# Designing an antibody Fv against a DUF1918 protein

The target is a DUF1918 domain-containing protein from Halobacteria.

Target sequence: MAEFSTGDTVRIDIPDETDPDHDSYHGGHGRIIDVVKGEITTITGEQIEEPRYRIRLSDGEELELPAHAIRPPIQ

Starting Fv, with each chain numbered sequentially: VH: QVQLVQSGAEVKKPGASVKVSCKASGYSSTFYYMHWVRQAPGQGLEWMGETFFADGGTTYNEKFKGKATMTRDTSTSTAYMELSSLRSEDTAVYYCTIEIAGDIPFDYWGQGTLVTVSS VL: DIVMTQTPLSLSVTPGQPASISCRSSQSLLLSDGSSLLEWYLQKPGQSPKLLIYKASNRFSGVPDRFSGSGSGTGFTLKISRVEAEDVGVYYCFQDYKLPFTFGGGTKLEIK

Here is the predicted structure of the unmutated complex.
């Protein structure tokens, strides 16, 4: 997974069309305003650190996403 | 290096509209925010809103919703702010300022555009 | 809206003497990493504002080291260790933590 920093512009990548956030956010751009520590549990039950990102969208809405839901921007 | 050049001073009558431009040069990406800041004569600074240049997404300070409309043209690297239904209290210098890195805001400013509203 | 309150409204300083300007926010500006989203700008007479300090304590490129910022959360201070004639102008604190972004009311610095 790519690592991002406060101030980075990112693209939201939620490709699962059944995810309720897909229609609202997938393909949109935002700016990372805070990087928060988080953990995920692997399929073997191991906990690993994965950062979560507080992101301000271009319309001012804020949301928090895990690292795997964001990508470098598309021009 | 980044440079912001604004359109010239304007004198308007109450009820008119004005469109201020801000041309950015020296930065090749569209992944930045252009902000607008107002300063009435002898007064402090007020943040009016911002536009994400890549997609045109805009967030307004509620105080200026309905008064200001912020747009941009990526082909000319120019941001615009239109003020409608001008009143004498809209007399101010209007600055554009750029936010390229989100943790270092407003590192470059335009020279300011004086808009004077008088009968 | 986060209200930013600056004190004093103005001050006169003999060249070579220190100056101190305070800013308080009505809400915490603290990020998860312990930094605070508070900036200081200087507007010299007849000029556009210029960035001095970002994230409460970081000097922007080219800013003399006589300027320093401190504080966290809701209380912040800008200090000038030895005031020079070129430091005359109005100083503003600014928060970009929460929309709408807001400036303090300004502090005018003059030379005695």
């Amino acid at each position: 997974m790519a690592e991002f920093s406060t101030g980075d512009t990112v693209r939201i990548d939620i490709p699962d069309e059944t995810d309720p956030d897909h229609d609202s956010y997938h393909g949109g751009h935002g700016r990372i305003i805070d990087v928060v520590k988080g953990e995920i549990t692997t399929i073997t039950g191991e906990q690993i650190e994965e950062p979560r990102y507080r992101i301000r969208l271009s319309d001012g809405e804020e949301l928090e996403l895990p690292a795997h839901a964001i990508r470098p921007p598309i021009q | 290096q980044v440079q912001l050049v604004q359109s010239g001073a304007e004198v308007k009558k109450p009820g008119a509209s004005v469109k201020v431009s801000c041309k950015a040069s020296g930065y090749s990406s569209t992944f930045y925010y252009m902000h607008w800041v107002r300063q009435a004569p002898g007064q402090g600074l007020e943040w009016m809103g911002e536009t994400f240049f890549a997609d045109g997404g805009t967030t307004y300070n509620e105080k200026f919703k309905g008064k200001a409309t912020m747009t941009r043209d990526t082909s000319t690297s120019t941001a615009y702010m239109e003020l409608s239904s001008l009143r004498s209290e809209d007399t101010a210098v209007y600055y554009c300022t750029i936010e390229i890195a989100g943790d270092i805001p407003f590192d470059y400013w335009g020279q300011g555009t004086l808009v004077t509203v008088s009968s | 809206d986060i209200v930013m309150t600056q004190t004093p409204l103005s001050l006169s300083v003999t060249p070579g003497q220190p100056a101190s300007i305070s800013c308080r926010s009505s809400q915490s500006l603290l990020l998860s990493d312990g930094s605070s989203l508070l900036e200081w700008y200087l507007q010299k007479p007849g000029q556009s504002p210029k960035l001095l300090i970002y994230k409460a304590s970081n000097r922007f490129s080219g800013v003399p080291d006589r300027f320093s910022g401190s504080g966290s959360g809701t209380g912040f201070t800008l200090k000038i260790s030895r005031v020079e004639a070129e430091d005359v102008g109005v100083y503003y604190c600014f928060q970009d933590y929460k929309l709408p972004f807001t400036f303090g009311g300004g502090t005018k610095l003059e030379i005695k």

Every structure here, and every verdict on binding, is computed rather than measured.

1. Do heavy-chain I100E and A101S make this binder stickier to the target? No, it is predicted to be about equally sticky. Heavy-chain position 100 makes no lasting contact either way, and the new serine only grazes target G7 and T9. Heavy-chain S29 gains a hydrogen bond to target Q75, without evident benefit. The starting design remains the baseline.

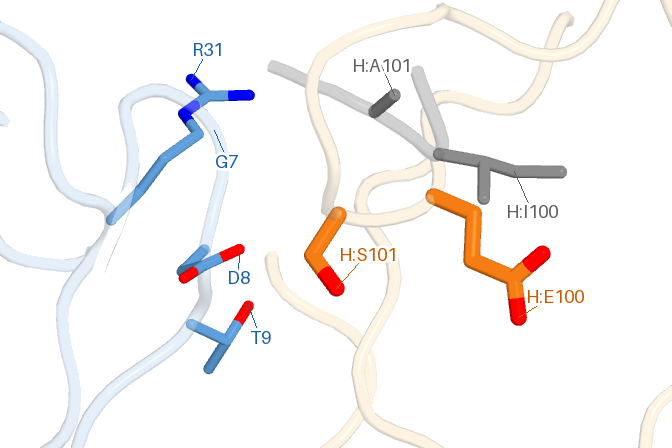
Heavy-chain I100E and A101S with target G7, D8, T9 and R31, showing old side chains in gray, new ones in orange and target residues in blue. Here and below, any dashes link polar atoms that lie close in one sampled model; the text goes by what most predictions agree on, which may be fewer bonds.

2. Are heavy-chain F31A and D55E likely to strengthen binding? No, they are predicted to weaken it. In the baseline, F31 in CDR-H1 rests against target P73, I74 and Q75, while D55 in CDR-H2 hydrogen-bonds to target S58. Alanine removes the ring and glutamate may overshoot the serine, but the candidate cannot be placed reliably, so these explanations are inferences.

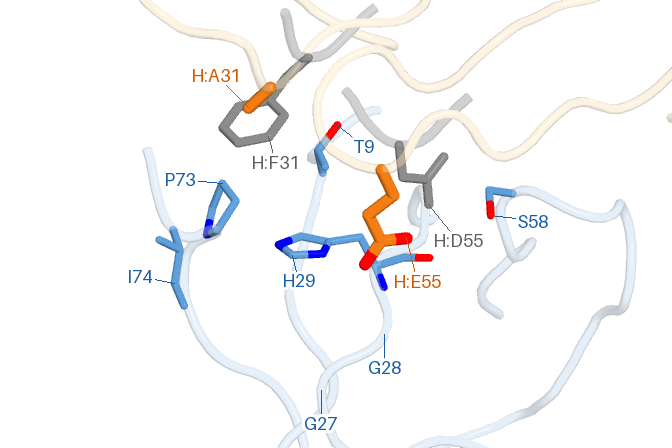
Heavy-chain F31A and D55E with target H29, S58, P73 and I74.

3. Do heavy-chain Y33W, D55N, E99R and G102K make this a better binder? No, the prediction is a worse one. Baseline Y33 lies against target R31, E99 forms a salt bridge with it, and G102 brushes it. The new contacts are uncertain, but two added positive charges in CDR-H3 could repel that arginine.

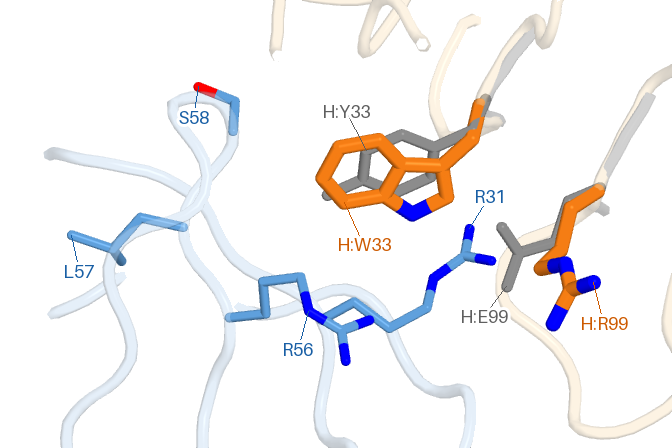
Heavy-chain Y33W and E99R, overlaid on the baseline pose, with target R31, R56 and S58.

4. Heavy-chain D55E with light-chain L99E would impair recognition of the target: true? True, recognition is expected to suffer. Light-chain L99 in CDR-L3 sits against target R56 and G60. Glutamate might seem a natural partner for arginine, yet no dependable pose emerges. Losing leucine's packing could be responsible, as could disturbing the heavy-chain D55 bond to target S58.

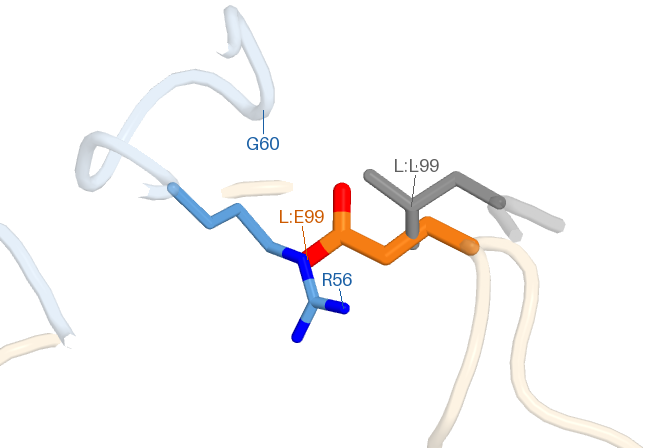
Light-chain L99E with target R56 and G60.

5. Do heavy-chain F31Y and light-chain F101I make the binder stickier? No, it is modelled as less sticky. Tyrosine keeps the ring that meets target P73, I74 and Q75, whereas isoleucine removes the one lying against target R56. Aromatic faces suit arginine, making F101I the likelier cause, though the candidate's contacts are unresolved.

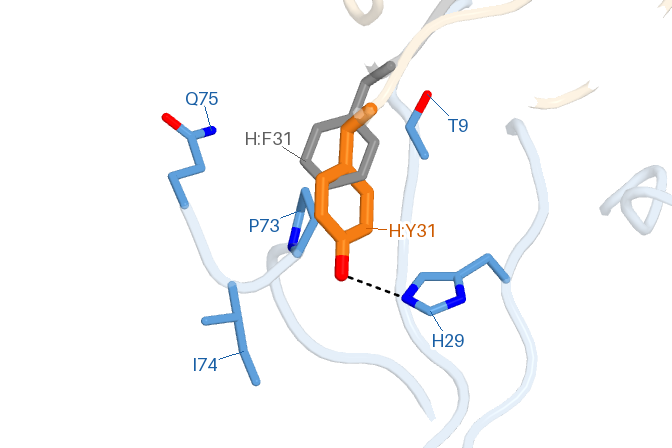
Heavy-chain F31Y with target H29, P73, I74 and Q75.

6. Are heavy-chain I100L and light-chain S32D likely to strengthen binding? No, weaker binding is predicted. Heavy-chain I100 has no stable contact to lose, but light-chain S32 in CDR-L1 hydrogen-bonds to target D34 through both backbone and side chain. With no firm pose to inspect, we can only infer that the two aspartates repel.

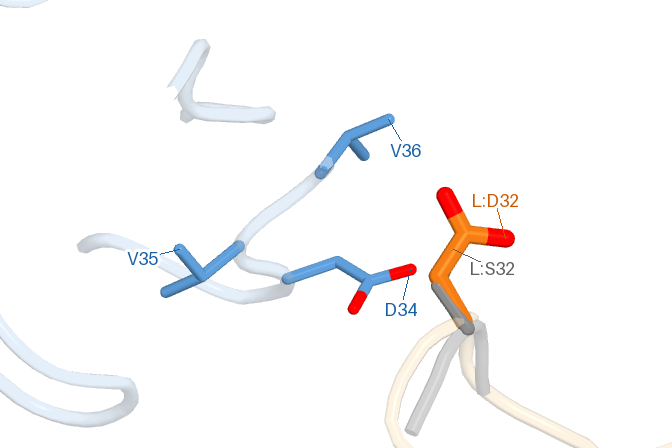
Light-chain S32D, overlaid on the baseline pose, with target D34, V35 and V36.

7. Do heavy-chain F52D and light-chain L31A make a better binder? No, a far worse one is predicted. Heavy-chain F52 covers target T9 and S58, and light-chain L31 leans on target D34. The candidate has no trustworthy pose, plausibly because both chains give up nonpolar packing at once.

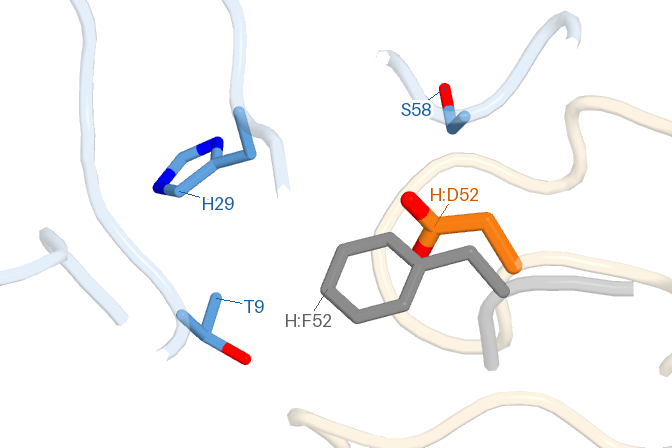
Heavy-chain F52D, overlaid on the baseline pose, with target T9, H29 and S58.

8. Is it true that heavy-chain F31N and E99F, with light-chain D96L and F101M, would impair recognition? True, computed recognition declines. The rings that met target P73 and R56 disappear, a bulky group replaces the partner of target R31, and an acid skimming target R56 turns nonpolar. Any of these might contribute, and the new arrangement is uncertain.

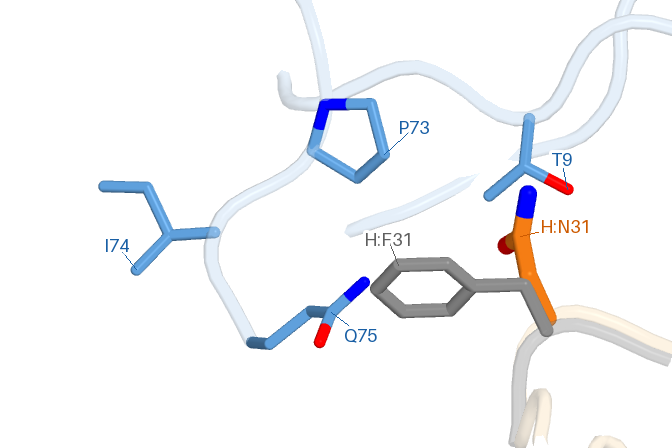
Heavy-chain F31N, overlaid on the baseline pose, with target P73, I74 and Q75.

9. Do heavy-chain Y33D, D55S and G57S, with light-chain S32R, make the binder stickier? No, it is predicted to be far less sticky. Y33D removes a ring from target R31, while D55S and G57S alter the loop beside target S58. Arginine could complement target D34 but may not fit where serine did. No reliable pose settles the matter, and the baseline is still the starting design.

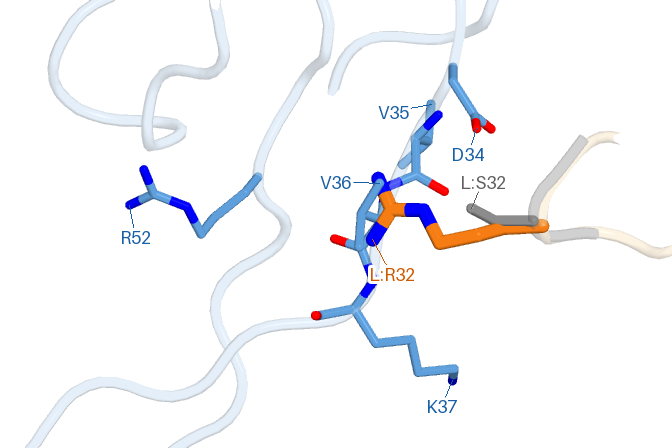
Light-chain S32R, overlaid on the baseline pose, with target D34, V36, K37 and R52.

10. Are heavy-chain F31Y, Y33W, G57I and E99A likely to strengthen binding? Yes, stronger binding is predicted. Heavy-chain Y31 now meets target H29 and P73 and hydrogen-bonds to the backbone of target I74. The broader W33 reaches target T9 and G30 as well as R31, and I57 settles against target S58 and D59, where glycine hardly touched. The salt bridge to target R31 goes, as does a backbone bond between heavy-chain T58 and target S58. The added contacts apparently outweigh these losses, and all four substitutions enter the baseline.

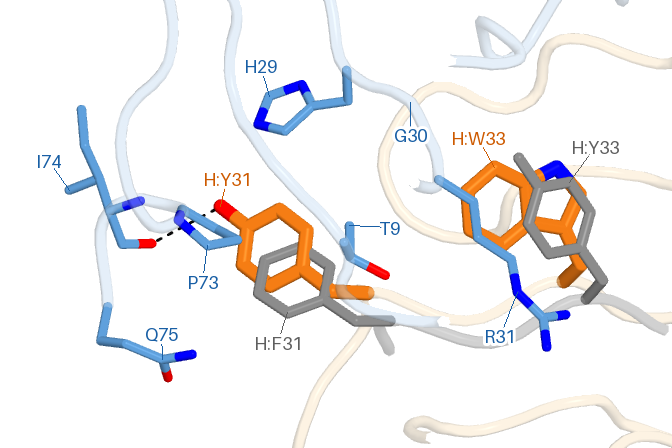
Heavy-chain F31Y and Y33W with target T9, H29, G30, R31, P73 and I74.

11. Do heavy-chain F52D, G102N and D103H, with light-chain L31K, make a better binder? No, it is computed to be much worse. In this baseline, heavy-chain F52 contacts target T9, H29 and S58, and the G102 backbone hydrogen-bonds to target G7 and R31. As in candidate 7, both that ring and the leucine against target D34 are lost. Asparagine may also distort CDR-H3, although the pose is too uncertain to tell.

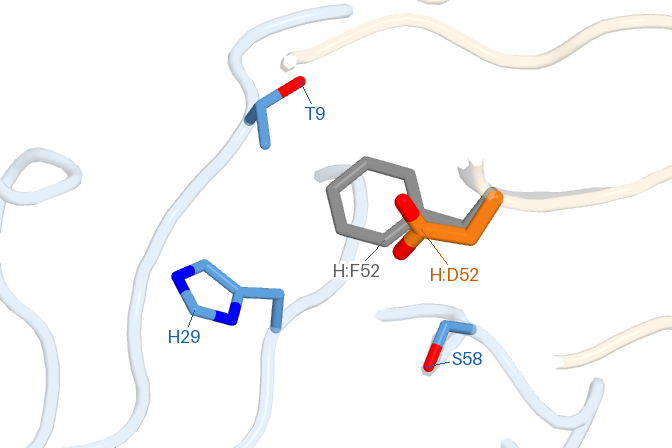
Heavy-chain F52D, overlaid on the baseline pose, with target T9, H29 and S58.

12. Heavy-chain I100L, G102T and D103R, with light-chain D96S, would impair recognition: true? True, and the predicted loss is large. Heavy-chain D103 and light-chain D96 only skim the target, and I100 makes no regular contact. Suspicion falls on G102T, since glycine may let the backbone approach target G7 and R31. Without a credible pose, though, the charge changes remain suspects too.

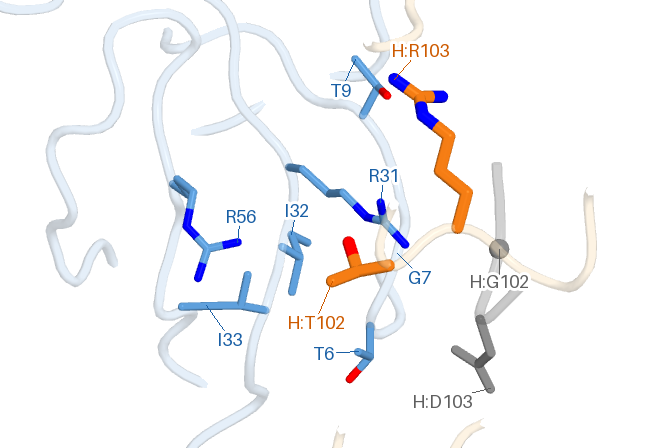
Heavy-chain G102T and D103R, overlaid on the baseline pose, with target T6, G7, R31 and R56.

13. Do heavy-chain A99P and I100L make the binder stickier? Yes, it is predicted to be stickier. Alanine scarcely reached target R31, whereas proline nestles against it and may also stiffen CDR-H3. Leucine, like the isoleucine before it, has no persistent target contact, so its share is unclear. Both substitutions join the baseline.

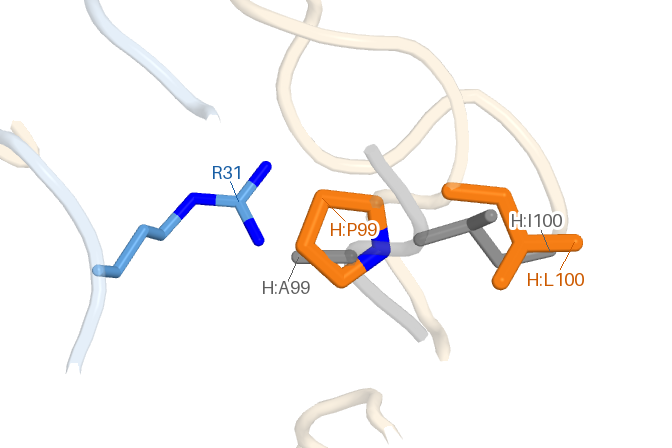
Heavy-chain A99P and I100L with target R31.

14. Are heavy-chain Y31V and light-chain L31P and S32N likely to strengthen binding? No, they are expected to weaken it greatly. Valine lacks the ring and hydroxyl with which tyrosine engages target H29 and P73 through Q75. The light-chain substitutions alter two residues holding target D34. Both patches plausibly suffer, though the candidate cannot be positioned with confidence.

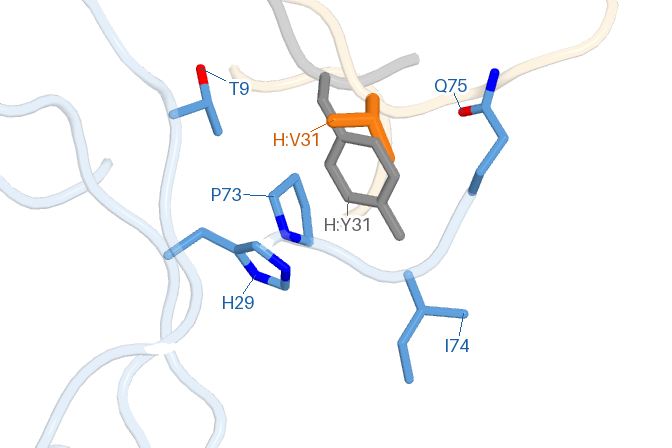
Heavy-chain Y31V with target H29, P73, I74 and Q75.

15. Do heavy-chain A54F, A101D and D103P make a better binder? Yes, by prediction they do. F54 in CDR-H2 rests on target H29, where alanine had no consistent contact, although heavy-chain Y31 loses its packing against target Q75. Heavy-chain position 101 still has no steady partner, and P103 grazes target T6 and G7 as aspartate did. The new ring is the most visible explanation, but loop shape could also matter. All three substitutions are kept.

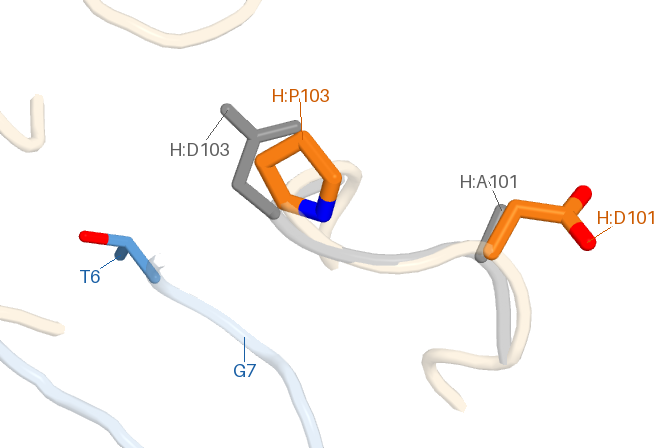
Heavy-chain A101D and D103P with target T6 and G7.

Candidate 15 is the best design overall, predicted to bind far better than the start, with a confidently modelled interface. It carries heavy-chain F31Y, Y33W, A54F, G57I, E99P, I100L, A101D and D103P, and an unchanged light chain.

Final sequence: VH: QVQLVQSGAEVKKPGASVKVSCKASGYSSTYYWMHWVRQAPGQGLEWMGETFFFDGITTYNEKFKGKATMTRDTSTSTAYMELSSLRSEDTAVYYCTIPLDGPIPFDYWGQGTLVTVSS VL: DIVMTQTPLSLSVTPGQPASISCRSSQSLLLSDGSSLLEWYLQKPGQSPKLLIYKASNRFSGVPDRFSGSGSGTGFTLKISRVEAEDVGVYYCFQDYKLPFTFGGGTKLEIK

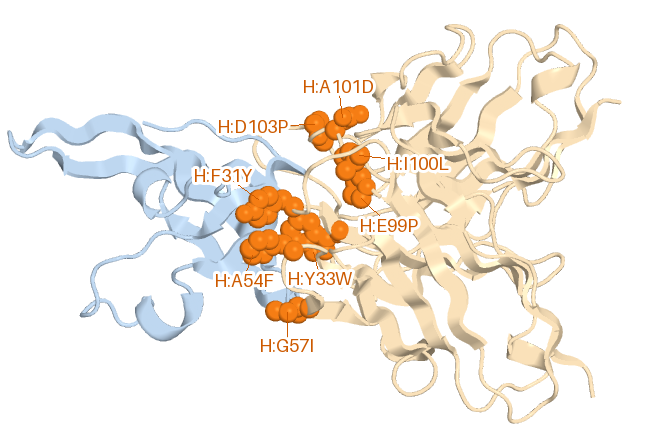
The whole final complex, with the target pale blue, the binder pale orange and side chains that differ from the start as orange spheres.

What, then, does this target want? The predictions favor aromatic heavy-chain residues: Y31 against target H29, P73 and I74, W33 across target T9, G30 and R31, and F52 and F54 around target H29. They also favor heavy-chain D55 hydrogen-bonding to target S58, with nonpolar I57 alongside. Target R31 does not appear to need a salt bridge, being served by compact heavy-chain P99 and the backbone of G102. On the light chain, they favor keeping L31 and small, polar S32 at target D34, with L99, F101 and the Y97 backbone at target R56.

The predictions argue against shrinking the contact rings, replacing packing residues with charged ones, enlarging heavy-chain G102, or setting like charges beside target R31 and D34. Because every candidate combines substitutions, each preference for a single position remains an inference.